Shaping a nanobody against a BppU N-terminal domain

How does a protein hold on to a surface where greasy and charged side chains lie close together? Burying the first is rewarding, while burying the second without a partner is costly. That is the problem posed by our target, a bacterial BppU N-terminal domain-containing protein, at a site built from strands and the loops around them. All structures and binding effects here are model predictions, and experiments might show something different.

The target sequence: MTRDIIDVQYPTLDHTESIANIGITKTTVTQANGITIADAFSNKNNSLFIVIENTATSSLLTVKAGDAYPNSMLGDIVIELPAGVSAIQLQDLSRFEKADGSIDLDFAEGFKGNIYAIAKWAGVREAA

The starting nanobody: QVQLQESGGGLVQAGGSLRLSCAASGYLSRFLAIGWYRQAPGKEREFVAAIEVDGSTLYADSVKGRFTISRDNAKNTVYLQMNSLKPEDTAVYYCAALPLRDLTKTYWGQGTQVTVSS

Folding the sequences together gives this model.
Amino acid sequence: MTRDIIDVQYPTLDHTESIANIGITKTTVTQANGITIADAFSNKNNSLFIVIENTATSSLLTVKAGDAYPNSMLGDIVIELPAGVSAIQLQDLSRFEKADGSIDLDFAEGFKGNIYAIAKWAGVREAA
Amino acid sequence: QVQLQESGGGLVQAGGSLRLSCAASGYLSRFLAIGWYRQAPGKEREFVAAIEVDGSTLYADSVKGRFTISRDNAKNTVYLQMNSLKPEDTAVYYCAALPLRDLTKTYWGQGTQVTVSS
């Protein structure tokens, strides 16, 4: 089984706080394959958000434990996906990190929707 | 602070139409997504439609083909055109927004009642 691969995107705001020409590529989820987010941990100070568009009923996302001992021993986490647009921020990245810097996601049977991964918007200040 | 004000609800006969409006307190481009949810008595809130910052739209299967979401960026307003209304569309309709500056928090309006009589 091979998960579909997506990259982290770094969309930018325009200079007036209005967003024009925001170029986000969305990936249709093939539920049975799952998703791998490549290079999920490449930017030290960026917040990673997983954005999910769920067009079905409420569903579940599993973020797989990585292979970085010892934190991977905490296991997978299961997150509810309500219908609509959800943004999920992962707090303990070392728990989910694989040796190649990726993370793996699984979707419950019946999920229909799209996914993309984004990090810190250019021009958006980090929380103090 | 995100403020959302819904309007346009009311009583309509089955097969009729209504247009809901959601006026936002700032530029719509500040939201990753803004859209509509509904809640009928005794039921859980369900997704209806959303328009995302890139202009793409998303619909629940139950309303696809009957409802159209749109926006007017100059007026900071999102619209839900509801056609071919059925009694099962009766609910309180809520505007909801996901701001780019705080993607961990959904902001909600106070809701507007839509009642579809047979």
């Amino acid at each position: 089984m091979t998960r579909d691969i997506i990259d982290v995107q770094y969309p930018t705001l325009d200079h007036t706080e209005s967003i024009a020409n925001i170029g986000i590529t969305k990936t249709t989820v093939t539920q049975a394959n799952g998703i791998t987010i490549a290079d999920a941990f490449s930017n030290k100070n960026n917040s990673l958000f997983i954005v999910i568009e769920n067009t079905a009923t409420s569903s579940l996302l599993t973020v797989k434990a990585g292979d970085a001992y010892p934190n991977s021993m905490l296991g997978d986490i299961v997150i509810e996906l309500p219908a609509g647009v959800s943004a999920i921020q992962l707090q303990d990245l070392s728990r989910f990190e694989k040796a190649d810097g990726s993370i793996d996601l699984d979707f419950a049977e019946g999920f229909k929707g799209n996914i993309y991964a984004i990090a810190k918007w250019a021009g958006v200040r980090e929380a103090a | 602070q995100v403020q959302l004000q819904e309007s346009g609800g009311g009583l309509v006969q089955a097969g009729g139409s209504l247009r809901l409006s959601c006026a936002a307190s700032g530029y719509l481009s500040r939201f990753l997504a803004i859209g509509w949810y509904r809640q009928a008595p005794g039921k859980e809130r369900e997704f209806v439609a959303a328009i995302e910052v890139d202009g793409s739209t998303l619909y629940a299967d139950s309303v696809k083909g009957r409802f159209t979401i749109s926006r007017d960026n100059a007026k900071n307003t999102v619209y839900l055109q509801m056609n071919s209304l059925k009694p099962e569309d009766t609910a309180v309709y809520y505007c909801a927004a996901l701001p780019l500056r705080d993607l961990t928090k959904t902001y909600w309006g106070q809701g507007t009642q839509v009642t579809v009589s047979s």

Numbering runs sequentially along each chain, with no antibody scheme. Each candidate is compared with the reference, the best design so far, which at first is the starting nanobody.

What happens with Leu58His in the binder's CDR2, where leucine lies against target Glu53, Thr55 and Gly84? Computed binding goes down sharply. The model can no longer place the binder reliably, perhaps because a flat, polar ring substitutes poorly for leucine's nonpolar branches.

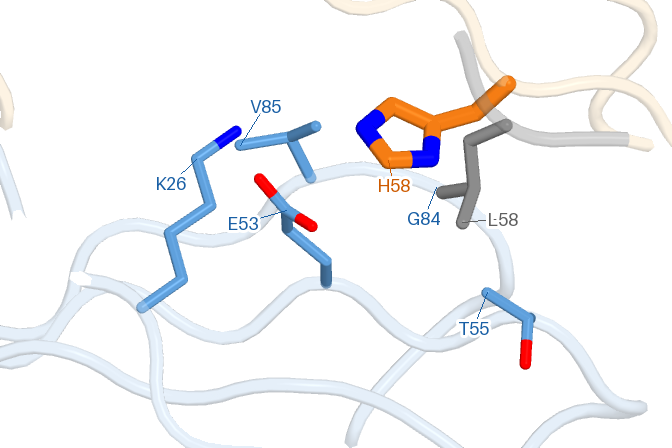
Leu58His beside target Glu53, Thr55 and Gly84, with the old side chain gray, the new one orange and target residues blue. These views use one predicted model apiece and draw its polar contacts as dashes; the text goes by what most predictions agree on, which may be fewer bonds.

Binder Leu98, in CDR3, only grazes target Val85 and Ala87, so what does Leu98Met do? Computed binding stays about level. The flexible methionine settles against both residues, but closer contact brings no evident advantage, and leucine stays.

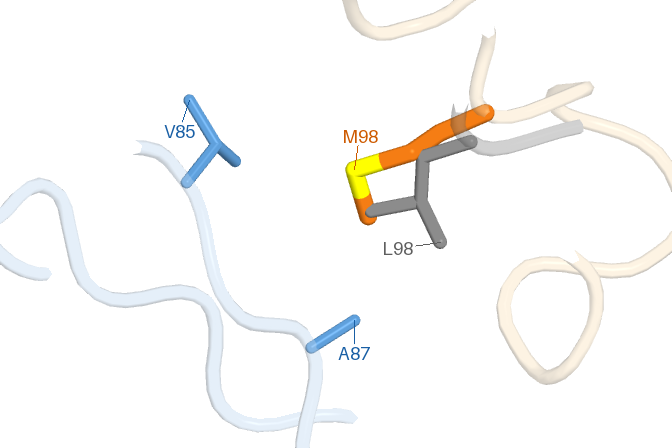
Leu98Met with target Val85 and Ala87.

In CDR1, binder Ser29 rests on target Ser18 and Ile19. How does Ser29Ile fare? It is strongly disfavored by the calculation. No dependable binding arrangement emerges, and a plausible reading is that isoleucine is too bulky for this spot.

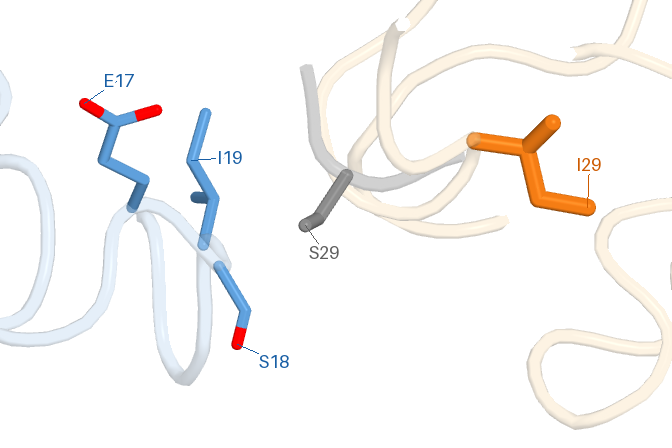
Ser29Ile laid onto the reference pose, with target Glu17, Ser18 and Ile19.

And Ser29Gly, which removes the side chain touching those same residues? Affinity is expected to be much the same. Glycine makes no lasting contact, while binder Tyr27 picks up target His15. The serine side chain seems dispensable at this stage, though the reference keeps it.

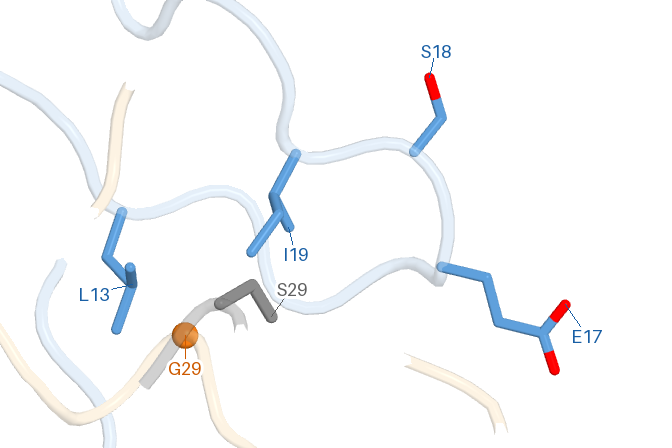
Ser29Gly with target Leu13, Glu17, Ser18 and Ile19.

Binder Tyr59, in CDR2, just brushes target Thr55. What comes of Tyr59Val? The calculation shows no real preference. Valine brushes Thr55 too, and binder Leu103 gains contact with target Ala87. The ring apparently contributes little, and the reference is unchanged.

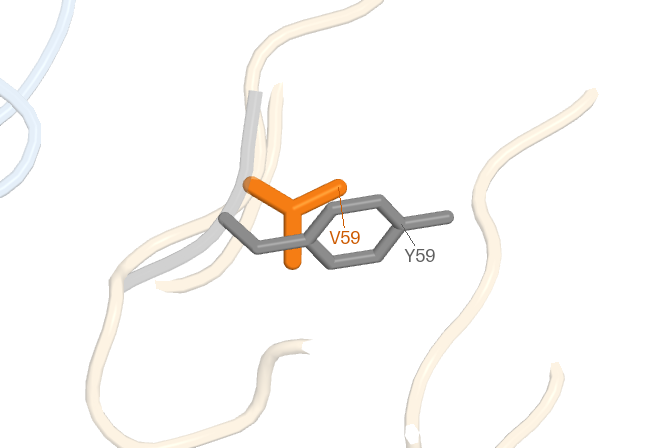
Leu-free close-up of Tyr59Val, with no target residue near enough to draw.

What about Leu100Val, shortening a CDR3 side chain that leans on target Leu13? The modelled interface improves, and this candidate becomes the reference. Valine keeps Leu13, and its backbone forms a hydrogen bond to target Lys120. Binder Tyr27 and Leu103 gain target Ser18 and Ala87 respectively, while binder Ser29 loses Ile19. The smaller side chain may let the loop sit closer while preserving the nonpolar contact.

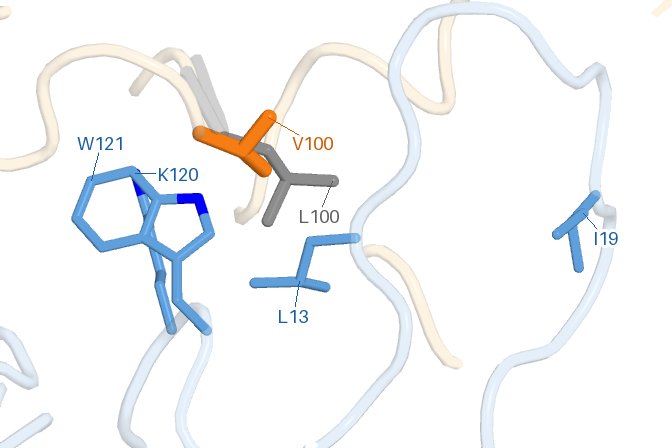
Leu100Val with target Leu13, Ile19, Lys120 and Trp121.

Does Tyr59Phe matter, taking the hydroxyl from the binder tyrosine that skims target Thr55? Computed binding hardly moves, so tyrosine remains. Phenylalanine has no persistent partner. Binder Val53 reaches target Leu13 and the backbone of binder Arg101 hydrogen-bonds to target Lys120, without a net benefit.

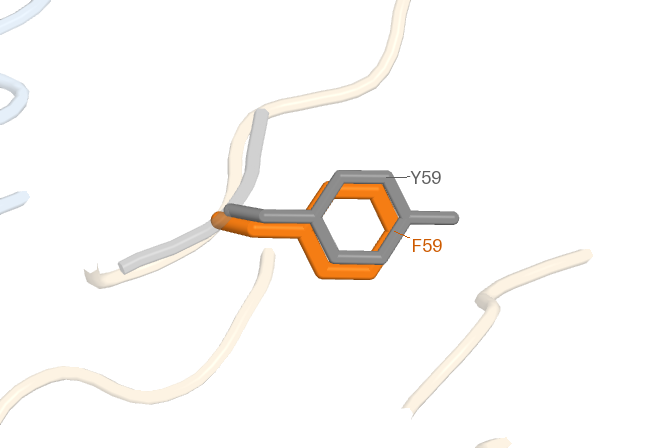
Tyr59Phe, with no target residue close enough to be shown.

Binder Gly55, in CDR2, has only glancing contact with target Asn21. What follows from Gly55Leu? The modelled interface is about as good as before, and the replacement is not kept. Leucine meets target Ala20 and binder Leu98 meets target Ser86, but binder Tyr27 leaves Ser18. Gains and losses may simply cancel.

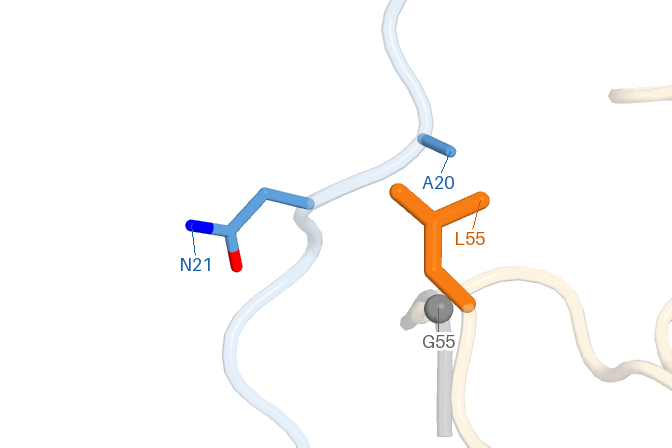
Gly55Leu with target Ala20 and Asn21.

Consider Leu103Arg in CDR3, where the binder's leucine sits against target Phe49 and Ala87. What should we expect? The modelled interface deteriorates severely, and the binder's placement becomes uncertain. The likely cause is a charge pressed onto a nonpolar patch, which cannot repay it for the water it loses.

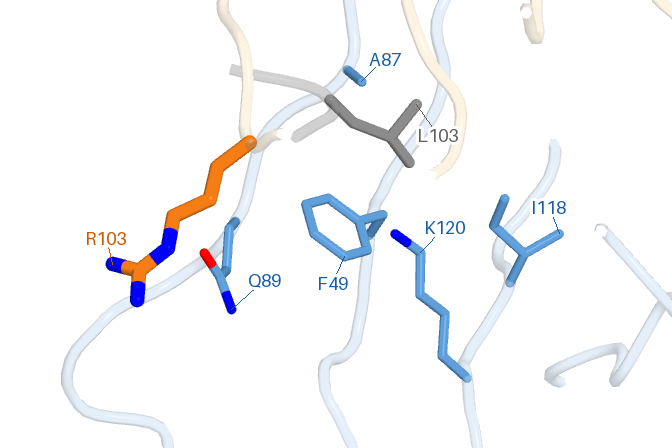
Leu103Arg laid onto the reference pose, with target Phe49, Ala87, Gln89, Ile118 and Lys120.

How does Leu58Thr compare with the binder leucine covering target Glu53, Thr55 and Gly84? It is expected to reduce affinity greatly. Threonine hydrogen-bonds to Glu53, but the leucine's snug contacts vanish, and binder Leu103 loses target Ala87. Taken with histidine, this suggests that nonpolar coverage is worth more here than a polar bond.

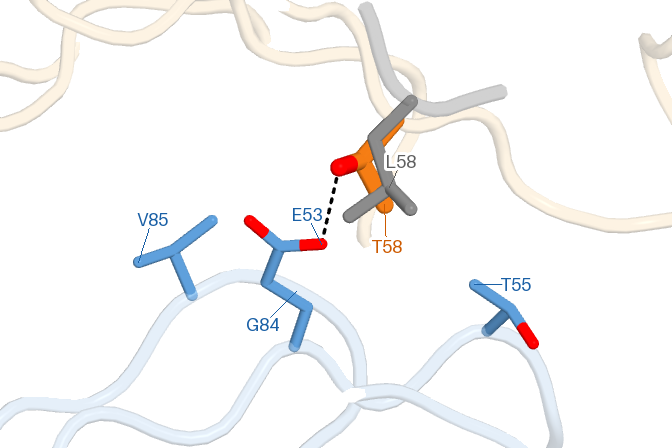
Leu58Thr with target Glu53, Thr55, Gly84 and Val85.

What does Tyr59His make of the binder's faint contact with target Thr55? Computed binding is essentially unchanged, and the reference stands. Histidine is just as marginal a neighbor. With valine, phenylalanine and histidine all tolerated, this position appears peripheral.

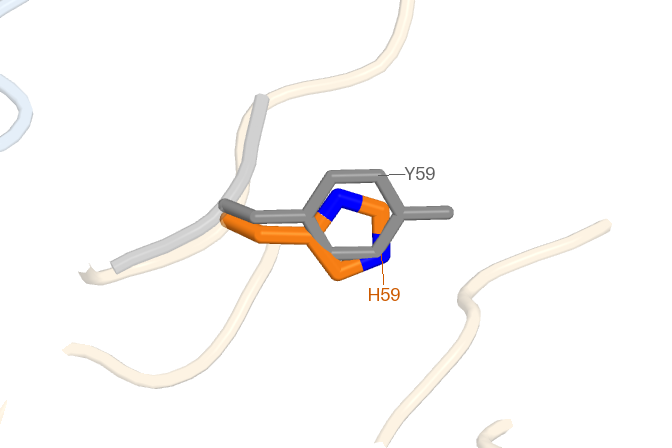
Tyr59His, with no target residue within drawing range.

What if Leu103Lys replaces the binder leucine on target Phe49 and Ala87? Computed binding goes down steeply. Lysine finds no stable contact. Binder Arg71 meets target Ile19, but binder Tyr27 loses Ser18, and the hydrogen bonds from binder Ser29 to the Glu17 backbone and from the binder Val100 backbone to Lys120 disappear. As with arginine, the patch seems to reject positive charge.

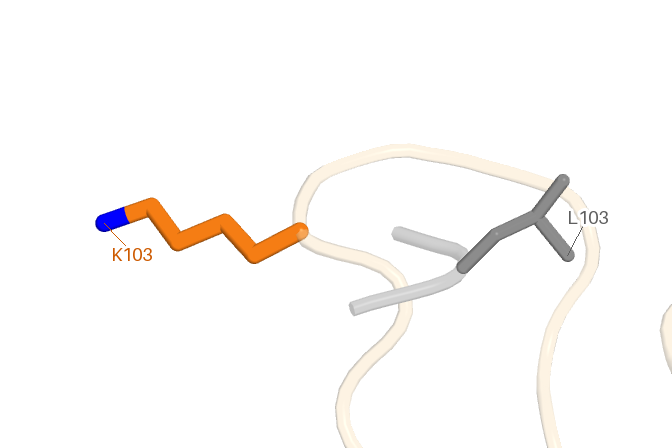
Leu103Lys with the old binder laid onto the new pose, and no target residue near enough to draw.

Binder Asp102, in CDR3, has no regular partner on the target. What is the effect of neutralizing it with Asp102Asn? The calculation is indifferent, and aspartate stays. Asparagine is equally unengaged, so this charge probably matters little.

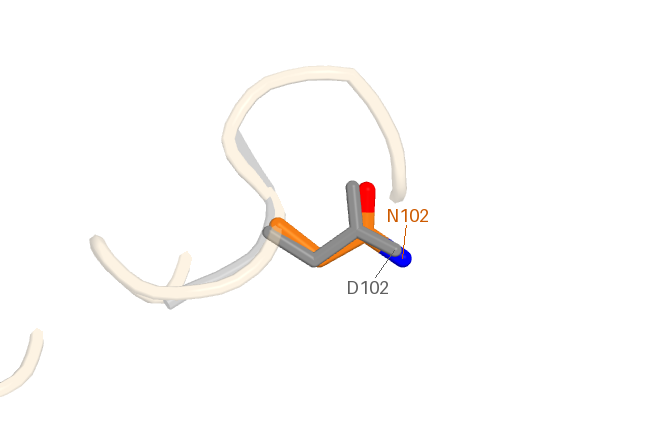
Asp102Asn, with no target residue close enough to appear.

Next door, binder Arg101 lightly touches target Lys120. Where does Arg101Pro lead? It is favored by the calculation and joins Val100 in the reference. Proline itself only skims target Phe49. Binder Ser29 gains a backbone-to-backbone hydrogen bond with target Asp14 and regains Ile19, and binder Leu32 lies against target Tyr116, while the Val100 bond to Lys120 and the Leu103 contact with Ala87 go. Proline may stiffen the loop, or removing a positive charge near Lys120 may help; the contacts do not settle it.

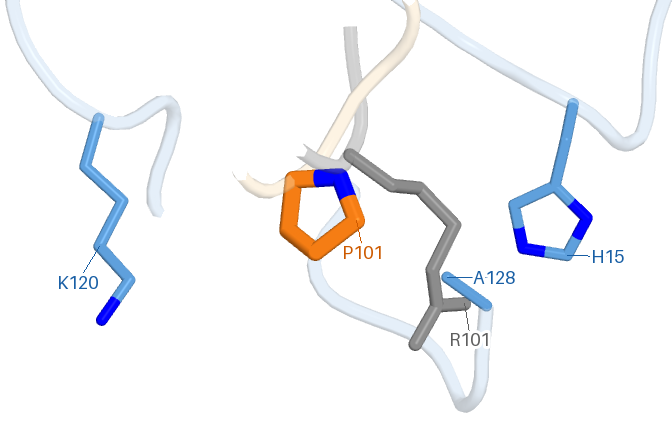
Arg101Pro with target His15, Lys120 and Ala128.

Binder Ser29 now hydrogen-bonds to the backbone of target Asp14 and Glu17 and rests on Ile19. What does Ser29Asp do here? A large drop in affinity is predicted. Aspartate touches target His15 instead, binder Tyr27 loses Thr16 and Glu17, and binder Thr104 loses Ile88. Larger than serine and unable to donate a side-chain hydrogen bond, aspartate probably fits this acidic loop poorly.

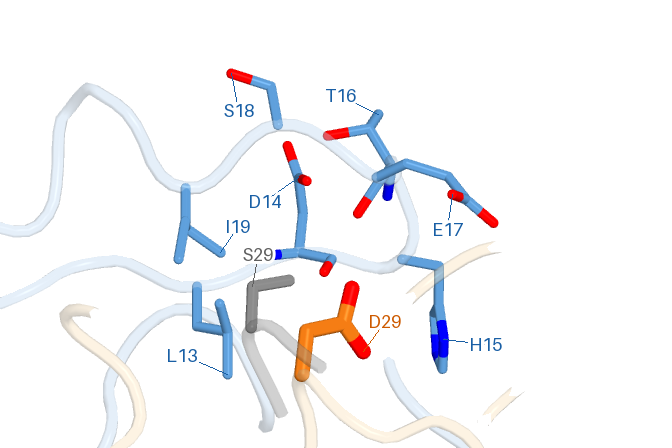
Ser29Asp with the target loop from Leu13 to Ile19.

Binder Glu52, in CDR2, forms a salt bridge with target Lys26, hydrogen-bonds to Tyr116 and touches Val85 and the like-charged Glu53. What happens when Glu52Arg reverses its charge? Computed binding goes up, and the replacement is carried forward. Arginine forms a salt bridge with Glu53 and lies along Lys26, despite their shared charge. Binder Tyr37 shifts its hydrogen bond from the target Ala83 backbone to that of Val85 and gains Gly84, and binder Leu98 gains Ser86; Ser29 loses Ile19 and Leu58 loses Gly84. One attraction and one repulsion are traded for another pair, so why is this favored? Possibly Lys26 is already well served by binder Asp54, whereas Glu53 needed a partner.

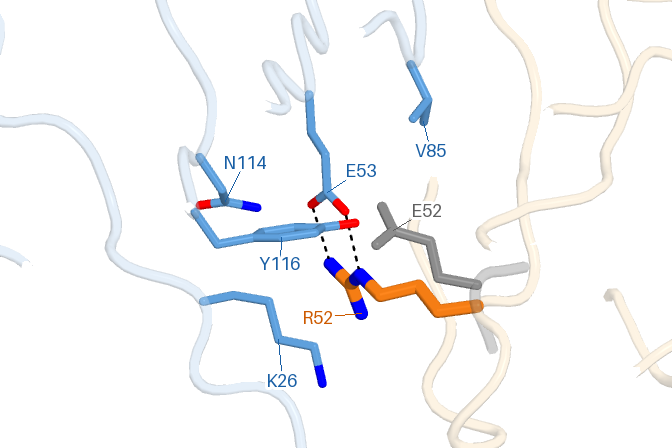
Glu52Arg with target Lys26, Glu53, Val85, Asn114 and Tyr116.

In this reference, binder Ser29 nestles against target Asp14 and hydrogen-bonds to the backbone of Asp14 and His15. How does Ser29Val turn out? The calculation disfavors it heavily and gives no trustworthy pose. Like isoleucine, valine branches close to the backbone and presumably crowds the loop.

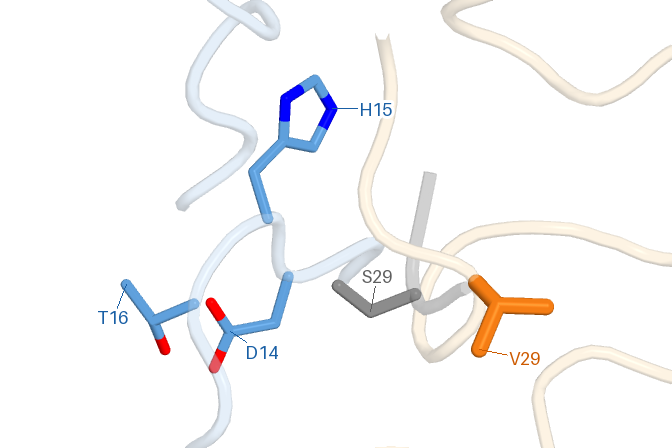
Ser29Val laid onto the reference pose, with target Asp14, His15 and Thr16.

What of Ser29Asp in this setting, with the binder's serine bonded to target Asp14 and His15? The modelled interface deteriorates, clearly though less drastically than before. Aspartate merely grazes target Glu17, Ser18 and Ile19. Binder Val53 loses Leu13, and binder Val100 and Leu103 both lose Trp121. Since only glycine has matched serine, small size looks like the main requirement.

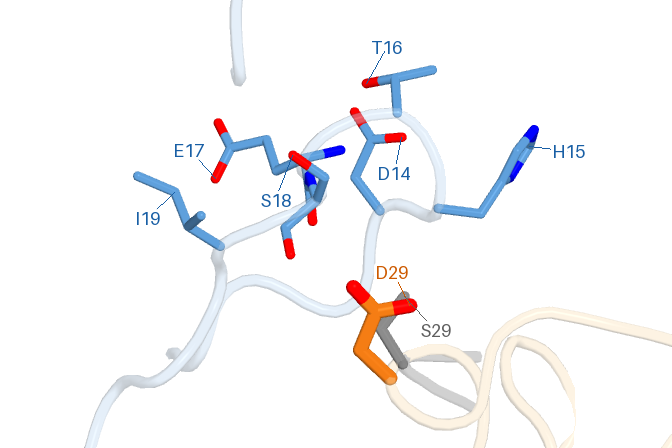
Ser29Asp with the target stretch from Asp14 to Ile19.

The best design overall carries Leu100Val, Arg101Pro and Glu52Arg. Its computed binding is far better than that of the starting nanobody, and its interface is predicted with confidence.

Its sequence: QVQLQESGGGLVQAGGSLRLSCAASGYLSRFLAIGWYRQAPGKEREFVAAIRVDGSTLYADSVKGRFTISRDNAKNTVYLQMNSLKPEDTAVYYCAALPVPDLTKTYWGQGTQVTVSS

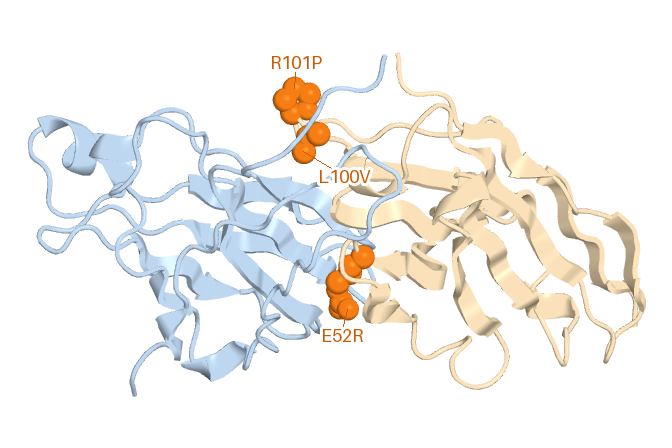
The final complex, with the target pale blue, the binder pale orange and side chains that differ from the start as orange spheres.

So what does this target want from a binder? The predictions favor nonpolar side chains over its hydrophobic surface: binder Leu103 on target Phe49, Ile118 and Trp121, and a compact Val100 on Leu13 and Trp121, with proline beside it at 101. Binder Leu32, on target Val51, Tyr116 and Ile118, and Tyr37 and Phe47, near target Gly84, extend the modelled interface, although these positions were never varied.

At the charged part of the site, the predictions favor binder Arg52 paired with target Glu53 and Leu58 covering Glu53 and Thr55, while the unvaried Asp54 and Ser56 attend to target Lys26. Against the loop around target Asp14, they favor a tiny residue such as serine at binder position 29. Binder positions 55, 59, 98 and 102 tolerate the replacements tried. What they advise against is positive charge at 103, polar substitutes for leucine at 58, and branched or acidic side chains at 29.